Side-chain substitutions in a minibinder for a UspA domain-containing protein

The binder covered a surface made of an exposed strand edge, a neighboring helix and nearby loops on a UspA domain-containing protein from an Acidobacteriota bacterium. All structures and outcomes here were computed predictions, and none was tested in the laboratory.

Target sequence: MKALHTALASVDFSHTSSLALDYAKKMTRRFEASLHLLRVVTDADVSPGTEVFLGSSEDTVQQKWVSEATTKLATLCPADEQAALRVQTTVEVGTPFVGIVRYARAHEVDLIVMGTHGRGAVQHLVLGSVAEQIVRQASCPVLTVRNPTHEFKAP

Starting binder sequence: MKYRYIVFDVKKNGTRRIYYLYPSKDLRGTREVLRKFIELIEEEKAENAEEVLEEFERFLEEL

The 63-residue binder laid its second strand along the target's strand edge and its first helix against the target's helix. Each variant was made from, and compared with, the parent sequence, meaning the best design up to that point. Substitutions always refer to the binder.

1. Changing L to I at positions 21, 40 and 60 was favored by the calculation, and this variant became the parent sequence. In the first helix, L40 had rested against target Y23 and K26, whereas I40 also reached M27 and R30. Strand position 21 kept its contact with target L143, and position 60, in the second helix, stayed off the interface. The broader fit of I40 may have helped, although it was not tested alone.

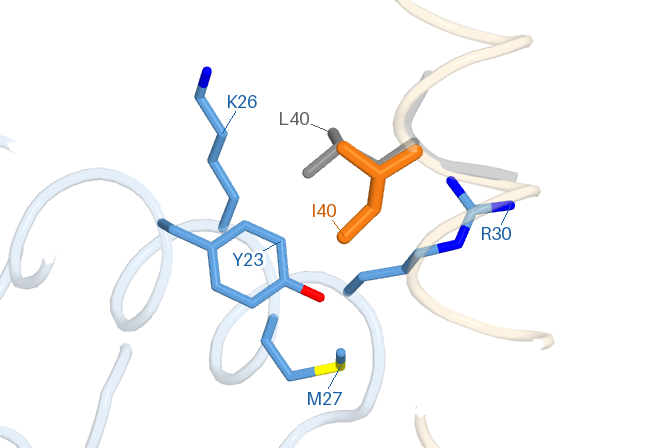
L to I at position 40 near target Y23, K26, M27 and R30, with the old side chain gray, the new one orange and target residues blue. The close-ups each come from a single predicted structure, whose polar contacts are dashed; a bond that most other predictions lack is treated as absent in the text.

2. F to Y at position 37 with E to D at position 39 was strongly disfavored, and both were dropped. In the parent's helix, F37 lay against target Y23 and E39 formed a salt bridge with target R30. The variant could not be placed reliably on the target, so any penalty from the added hydroxyl or the shorter acid remained conjecture.

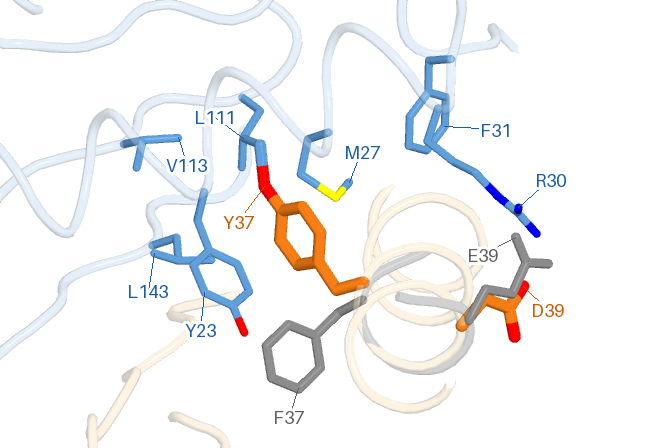
F to Y at position 37 and E to D at position 39, near target Y23, M27, R30 and F31.

3. The calculation disfavored R to A at position 17 with E to M at position 44, leaving the parent unchanged. Strand residue R17 had touched target L19 and paired with D22, while alanine only grazed target V145 and R146. Helix residue E44 had paired with target K26, but methionine found no lasting partner. Either lost salt bridge could have mattered.

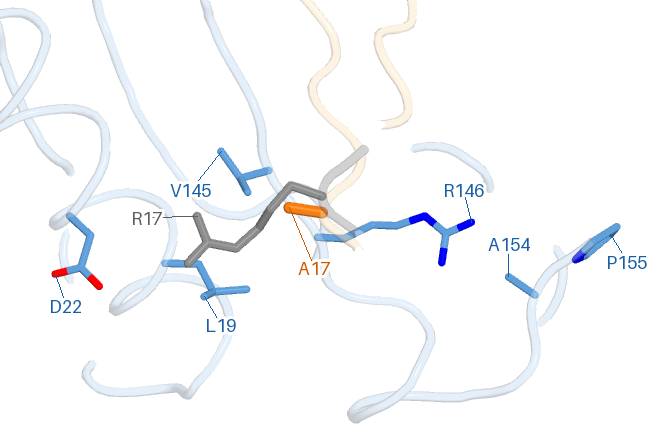
R to A at position 17, near target L19, D22, V145 and R146.

4. Y to Q at position 22 with K to E at position 36 was heavily disfavored and was discarded. Strand residue Y22 had covered target L127, V135, V142 and T144. Glutamine kept the backbone hydrogen bond to target V142 but otherwise touched only V135. In the helix, E36 retained target M27 and F31 and added a salt bridge to R30. Both substitutions set polar groups beside hydrophobic surface, a possible cost that the new charge pair evidently did not repay.

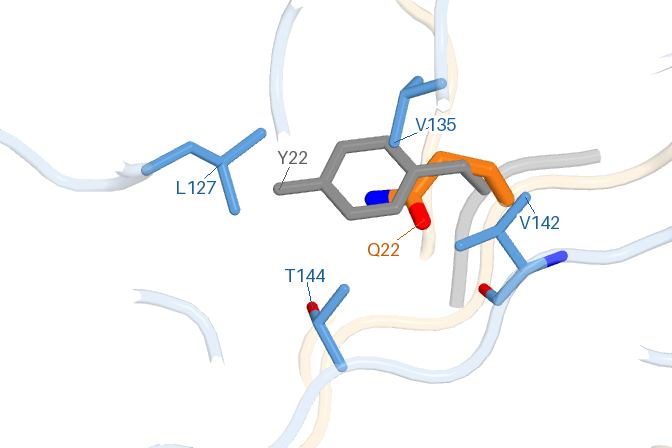
Y to Q at position 22, near target L127, V135, V142 and T144.

5. K to Y at position 36 with E to K at position 44 was also strongly disfavored, so the parent stood. Y36 added target R30 to the existing contacts with M27 and F31. K44 lost its contact with target K26, which now carried the same charge, and binder E43 lost its salt bridge to target R30. The broken charge pairs offered a likely explanation, though tyrosine's bulk could have contributed.

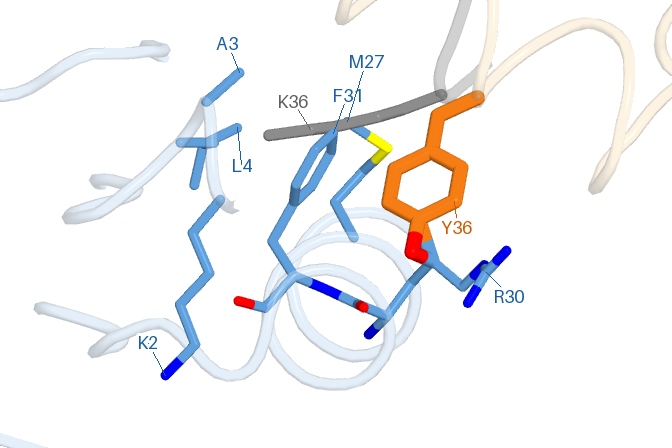
K to Y at position 36, near target M27, R30 and F31.

6. I to V at position 21 with I to D at position 40 was about neutral and was not adopted. Valine still met target L143. Aspartate gave up target K26 and M27 but formed a hydrogen bond with Y23 and a salt bridge with R30. Polar interactions apparently could stand in for hydrophobic contact here.

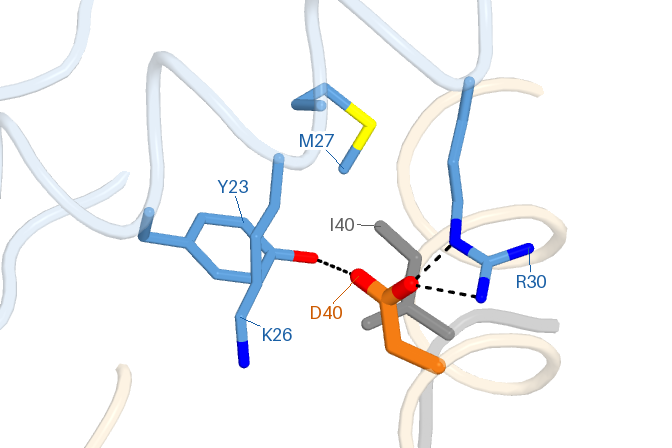
I to D at position 40, near target Y23, K26, M27 and R30.

7. The calculation was largely indifferent to K to I at position 36 with I to L at position 40, and the parent was retained. I36 touched target R30 as well as M27 and F31, while L40 kept K26 and M27 but lost Y23 and R30. A gain may have offset a loss, or both positions may simply have tolerated these aliphatic side chains.

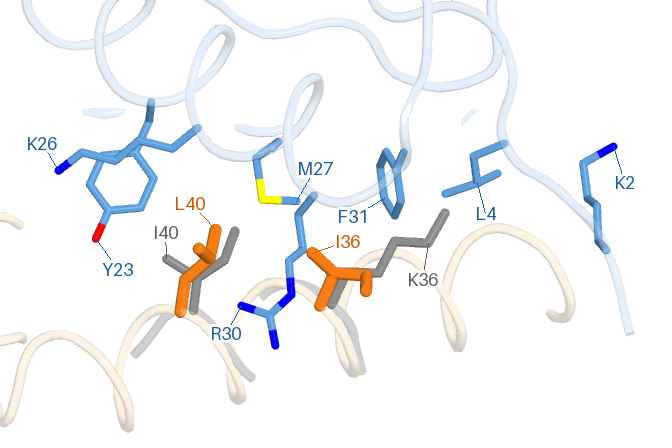
K to I at position 36 and I to L at position 40, near target Y23, K26, M27, R30 and F31.

8. R to E at position 16 with E to A at position 32 was favored, and both entered the parent sequence. Strand position 16 stayed against target P148 despite the charge reversal. In the helix, E32 had only brushed target K2, whereas alanine settled against target M1 and F31. Binder Y20 also gained a hydrogen bond to target R146. A small nonpolar residue plausibly suited position 32, but its share of the gain was not isolated.

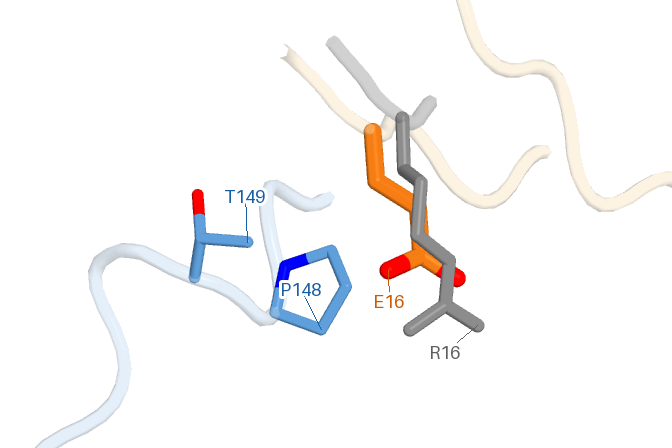
R to E at position 16, near target P148 and T149.

9. Y to F at position 5, R to I at position 17 and I to A at position 18 together made little difference and were not kept. Loop position 5 lost a marginal contact with target V126. I17 gave up the salt bridge to target D22 but escaped the like charge of K26, and it took over contact with target P148 from binder positions 16 and 18. A18 preserved the backbone hydrogen bond to target R146. The salt bridge thus seemed dispensable in this setting.

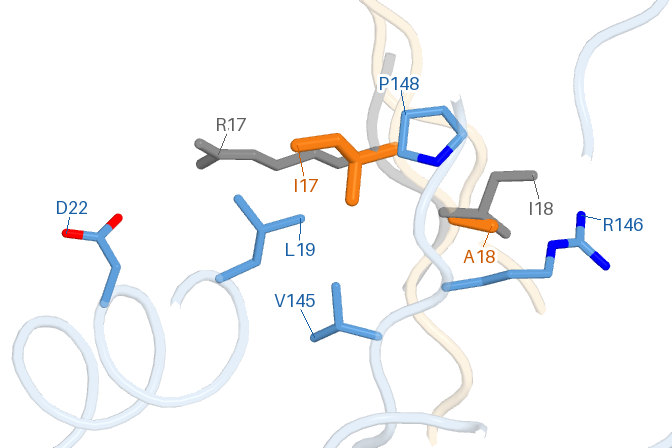
R to I at position 17 and I to A at position 18, near target D22, R146 and P148.

10. Y to L at positions 20 and 22, with V to I at position 33, was disfavored and set aside. The binder shifted on the target. The two strand tyrosines had made backbone hydrogen bonds to target T144 and V142, but the leucines made neither, touching only L143 and P141, respectively. In the helix, V33's contacts with target M27 and L111 became glancing ones. Disrupted strand pairing was a likely cause.

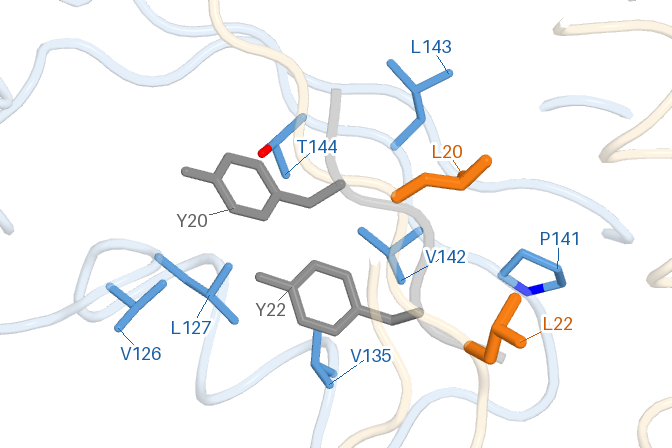
Y to L at positions 20 and 22, near target P141, V142, L143 and T144.

11. I to E at position 18 with Y to L at position 22 was strongly disfavored, and neither was carried forward. E18 kept the old contacts and added a salt bridge to target R146, while binder R17 lost its own to target D22. L22 held the backbone hydrogen bond and the contacts with target V135 and V142, but no longer reached L127 or T144. These modest changes did not clearly explain so large a drop.

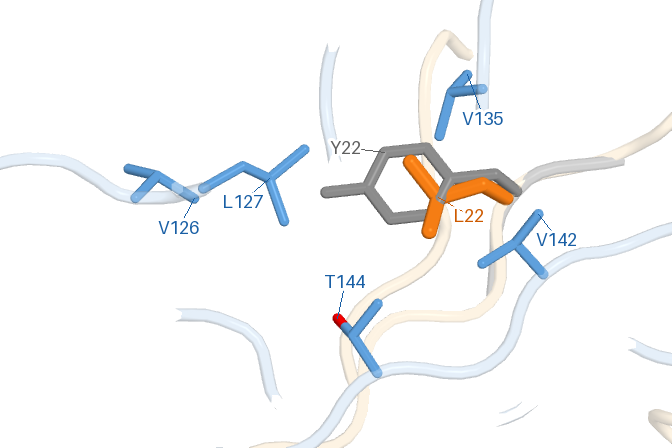
Y to L at position 22, near target L127, V135, V142 and T144.

12. E to H at position 16 with Y to I at position 22 was neither favored nor disfavored, so the parent remained. Histidine still touched target P148, and binder Y20 lost contact with target R146. I22 kept the same target partners as the preceding leucine, V135 and V142, with a much milder outcome. Isoleucine's beta-branched shape suits strands and might explain this, although the accompanying substitutions differed.

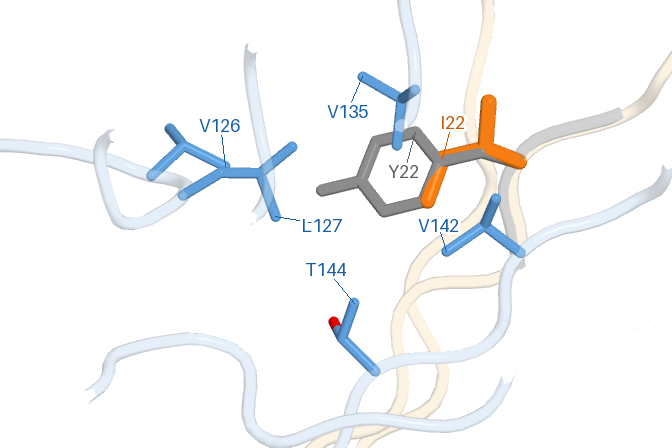
Y to I at position 22, near target V135 and V142.

13. E to R at position 16 with Y to V at position 22 again came out about level and was not taken up. Position 16 remained against target P148. V22 kept only target V135 and the backbone hydrogen bond to V142, while binder Y20 reached target L127 and binder D26 paired with target K2. Valine is also beta-branched, supporting the inference that strand preference mattered more than side-chain size at position 22.

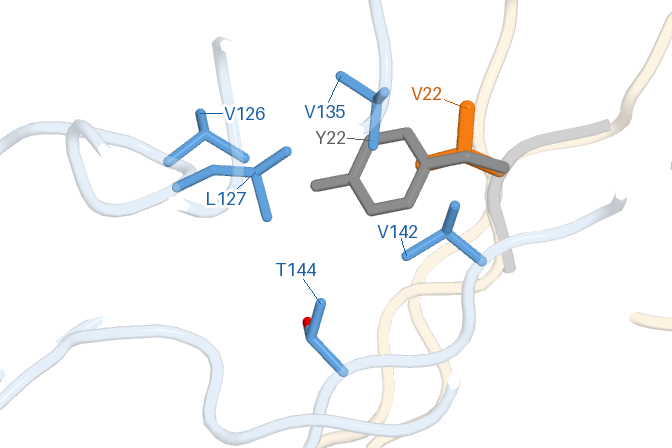
Y to V at position 22, near target L127, V135 and V142.

14. Y to L at positions 20 and 22, this time with V33 unchanged, was strongly disfavored and was abandoned. The binder again moved and lost its backbone hydrogen bonds to target T144 and V142. L20 touched target L143, and L22 had no persistent partner. Comparison with variant 10 showed that the leucine pair was sufficient for the loss, and that isoleucine at position 33 had, if anything, softened it.

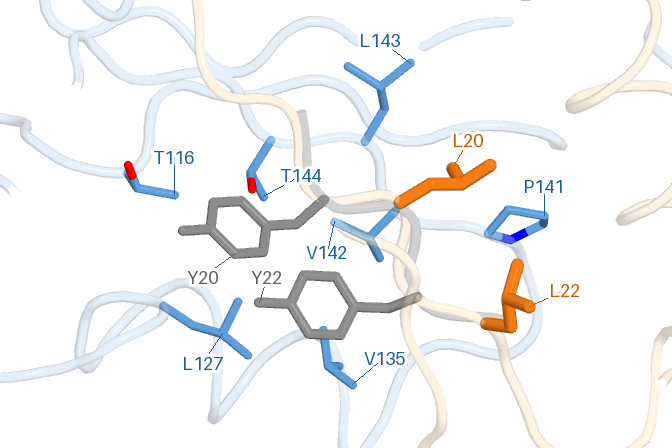
Y to L at positions 20 and 22, near target V135, V142, L143 and T144.

15. The calculation disfavored E to Q at positions 16 and 44, and the parent was kept. Q16 still lay against target P148, but Q44 lost the salt bridge to target K26 and only skimmed that residue. Position 16 had appeared tolerant, whereas every variant replacing E44 had fared worse, so the missing charge at position 44 was the likelier cause.

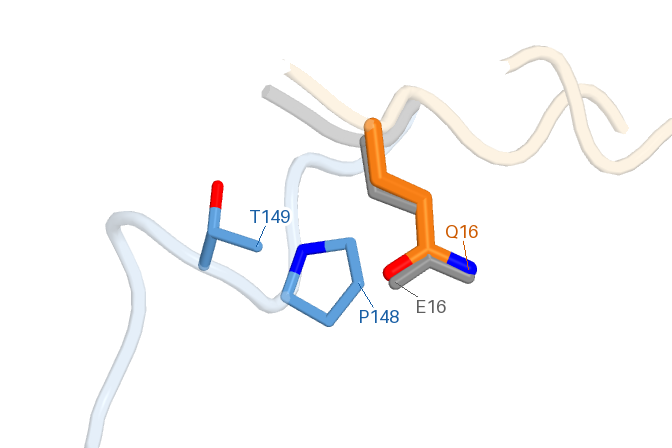
E to Q at position 16, near target P148 and T149.

16. Y to R at position 3 with Y to S at position 20 was favored, giving a new parent sequence. Loop residue Y3 had touched target E132, V135 and R136, but arginine left that surface. S20 gave up tyrosine's contacts with target V126 and R146 while keeping the backbone hydrogen bond to T144. Binder V33 gained contact with target P141. Removing bulk may have let the binder seat better, though the contacts did not establish why the variant improved.

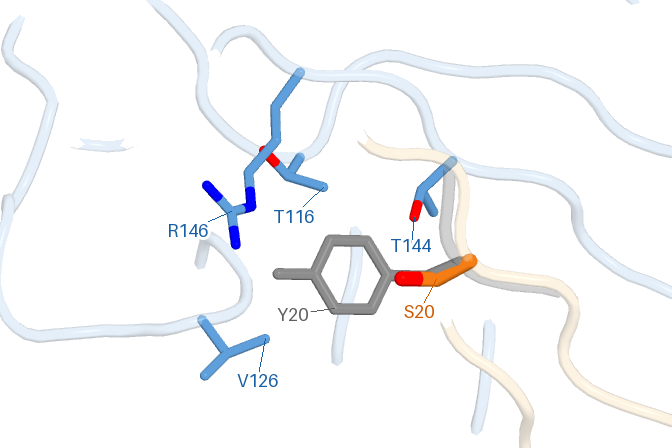
Y to S at position 20, near target V126, T144 and R146.

17. K to R at position 25 with F to L at position 37 was disfavored, and neither was retained. Loop position 25 stayed clear of the target. L37 kept target Y23 and added M27, while binder E44 lay less closely against target K26. The added contact brought no net benefit, perhaps because phenylalanine's flat ring fitted better beside target Y23.

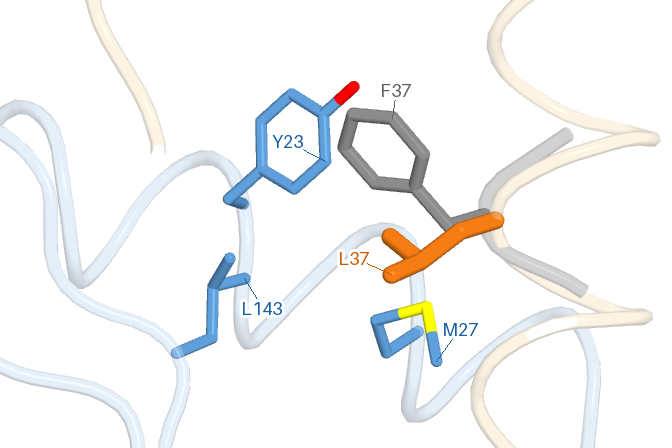
F to L at position 37, near target Y23, M27 and L143.

Variant 16 was the best design overall. The calculation strongly favored it over the starting sequence and modelled its interface with confidence. It carried Y to R at position 3, R to E at 16, Y to S at 20, E to A at 32, and L to I at 21, 40 and 60.

Final binder sequence: MKRRYIVFDVKKNGTERIYSIYPSKDLRGTRAVLRKFIEIIEEEKAENAEEVLEEFERFIEEL

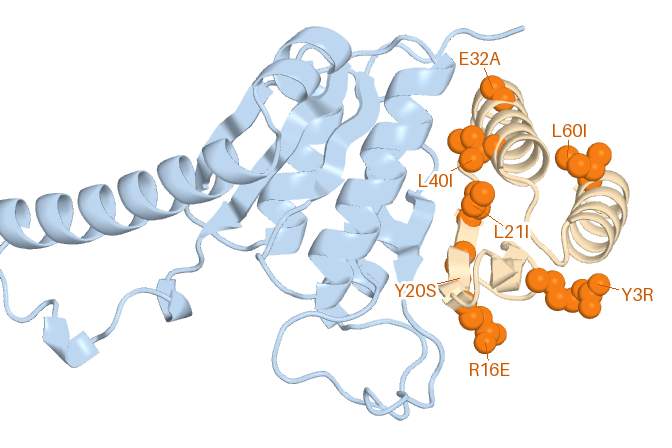
The whole final complex, with the target pale blue, the binder pale orange and the side chains that differ from the start as orange spheres.

For this target, the predictions favored a binder strand paired through its backbone at positions 18, 20 and 22 with target R146, T144 and V142. Serine sufficed at position 20, and isoleucine or valine at 21 met target L143. Position 22 suited tyrosine or a beta-branched hydrophobic residue facing target V135. Position 16 accepted varied side chains, and the contacts of Y3 were dispensable.

Along the binder helix, the predictions favored A32 and V33 against hydrophobic target surface, F37 beside target Y23, and an acidic residue at 44 for target K26, with E43 pairing with target R30. Position 40 accepted isoleucine, leucine or aspartate, and position 36 lysine or isoleucine. Because substitutions came in groups, the cautions are inferences: avoid leucine or glutamine at 22, leucine at both 20 and 22, glutamate or tyrosine at 36, replacing F37, and removing the negative charge at 44.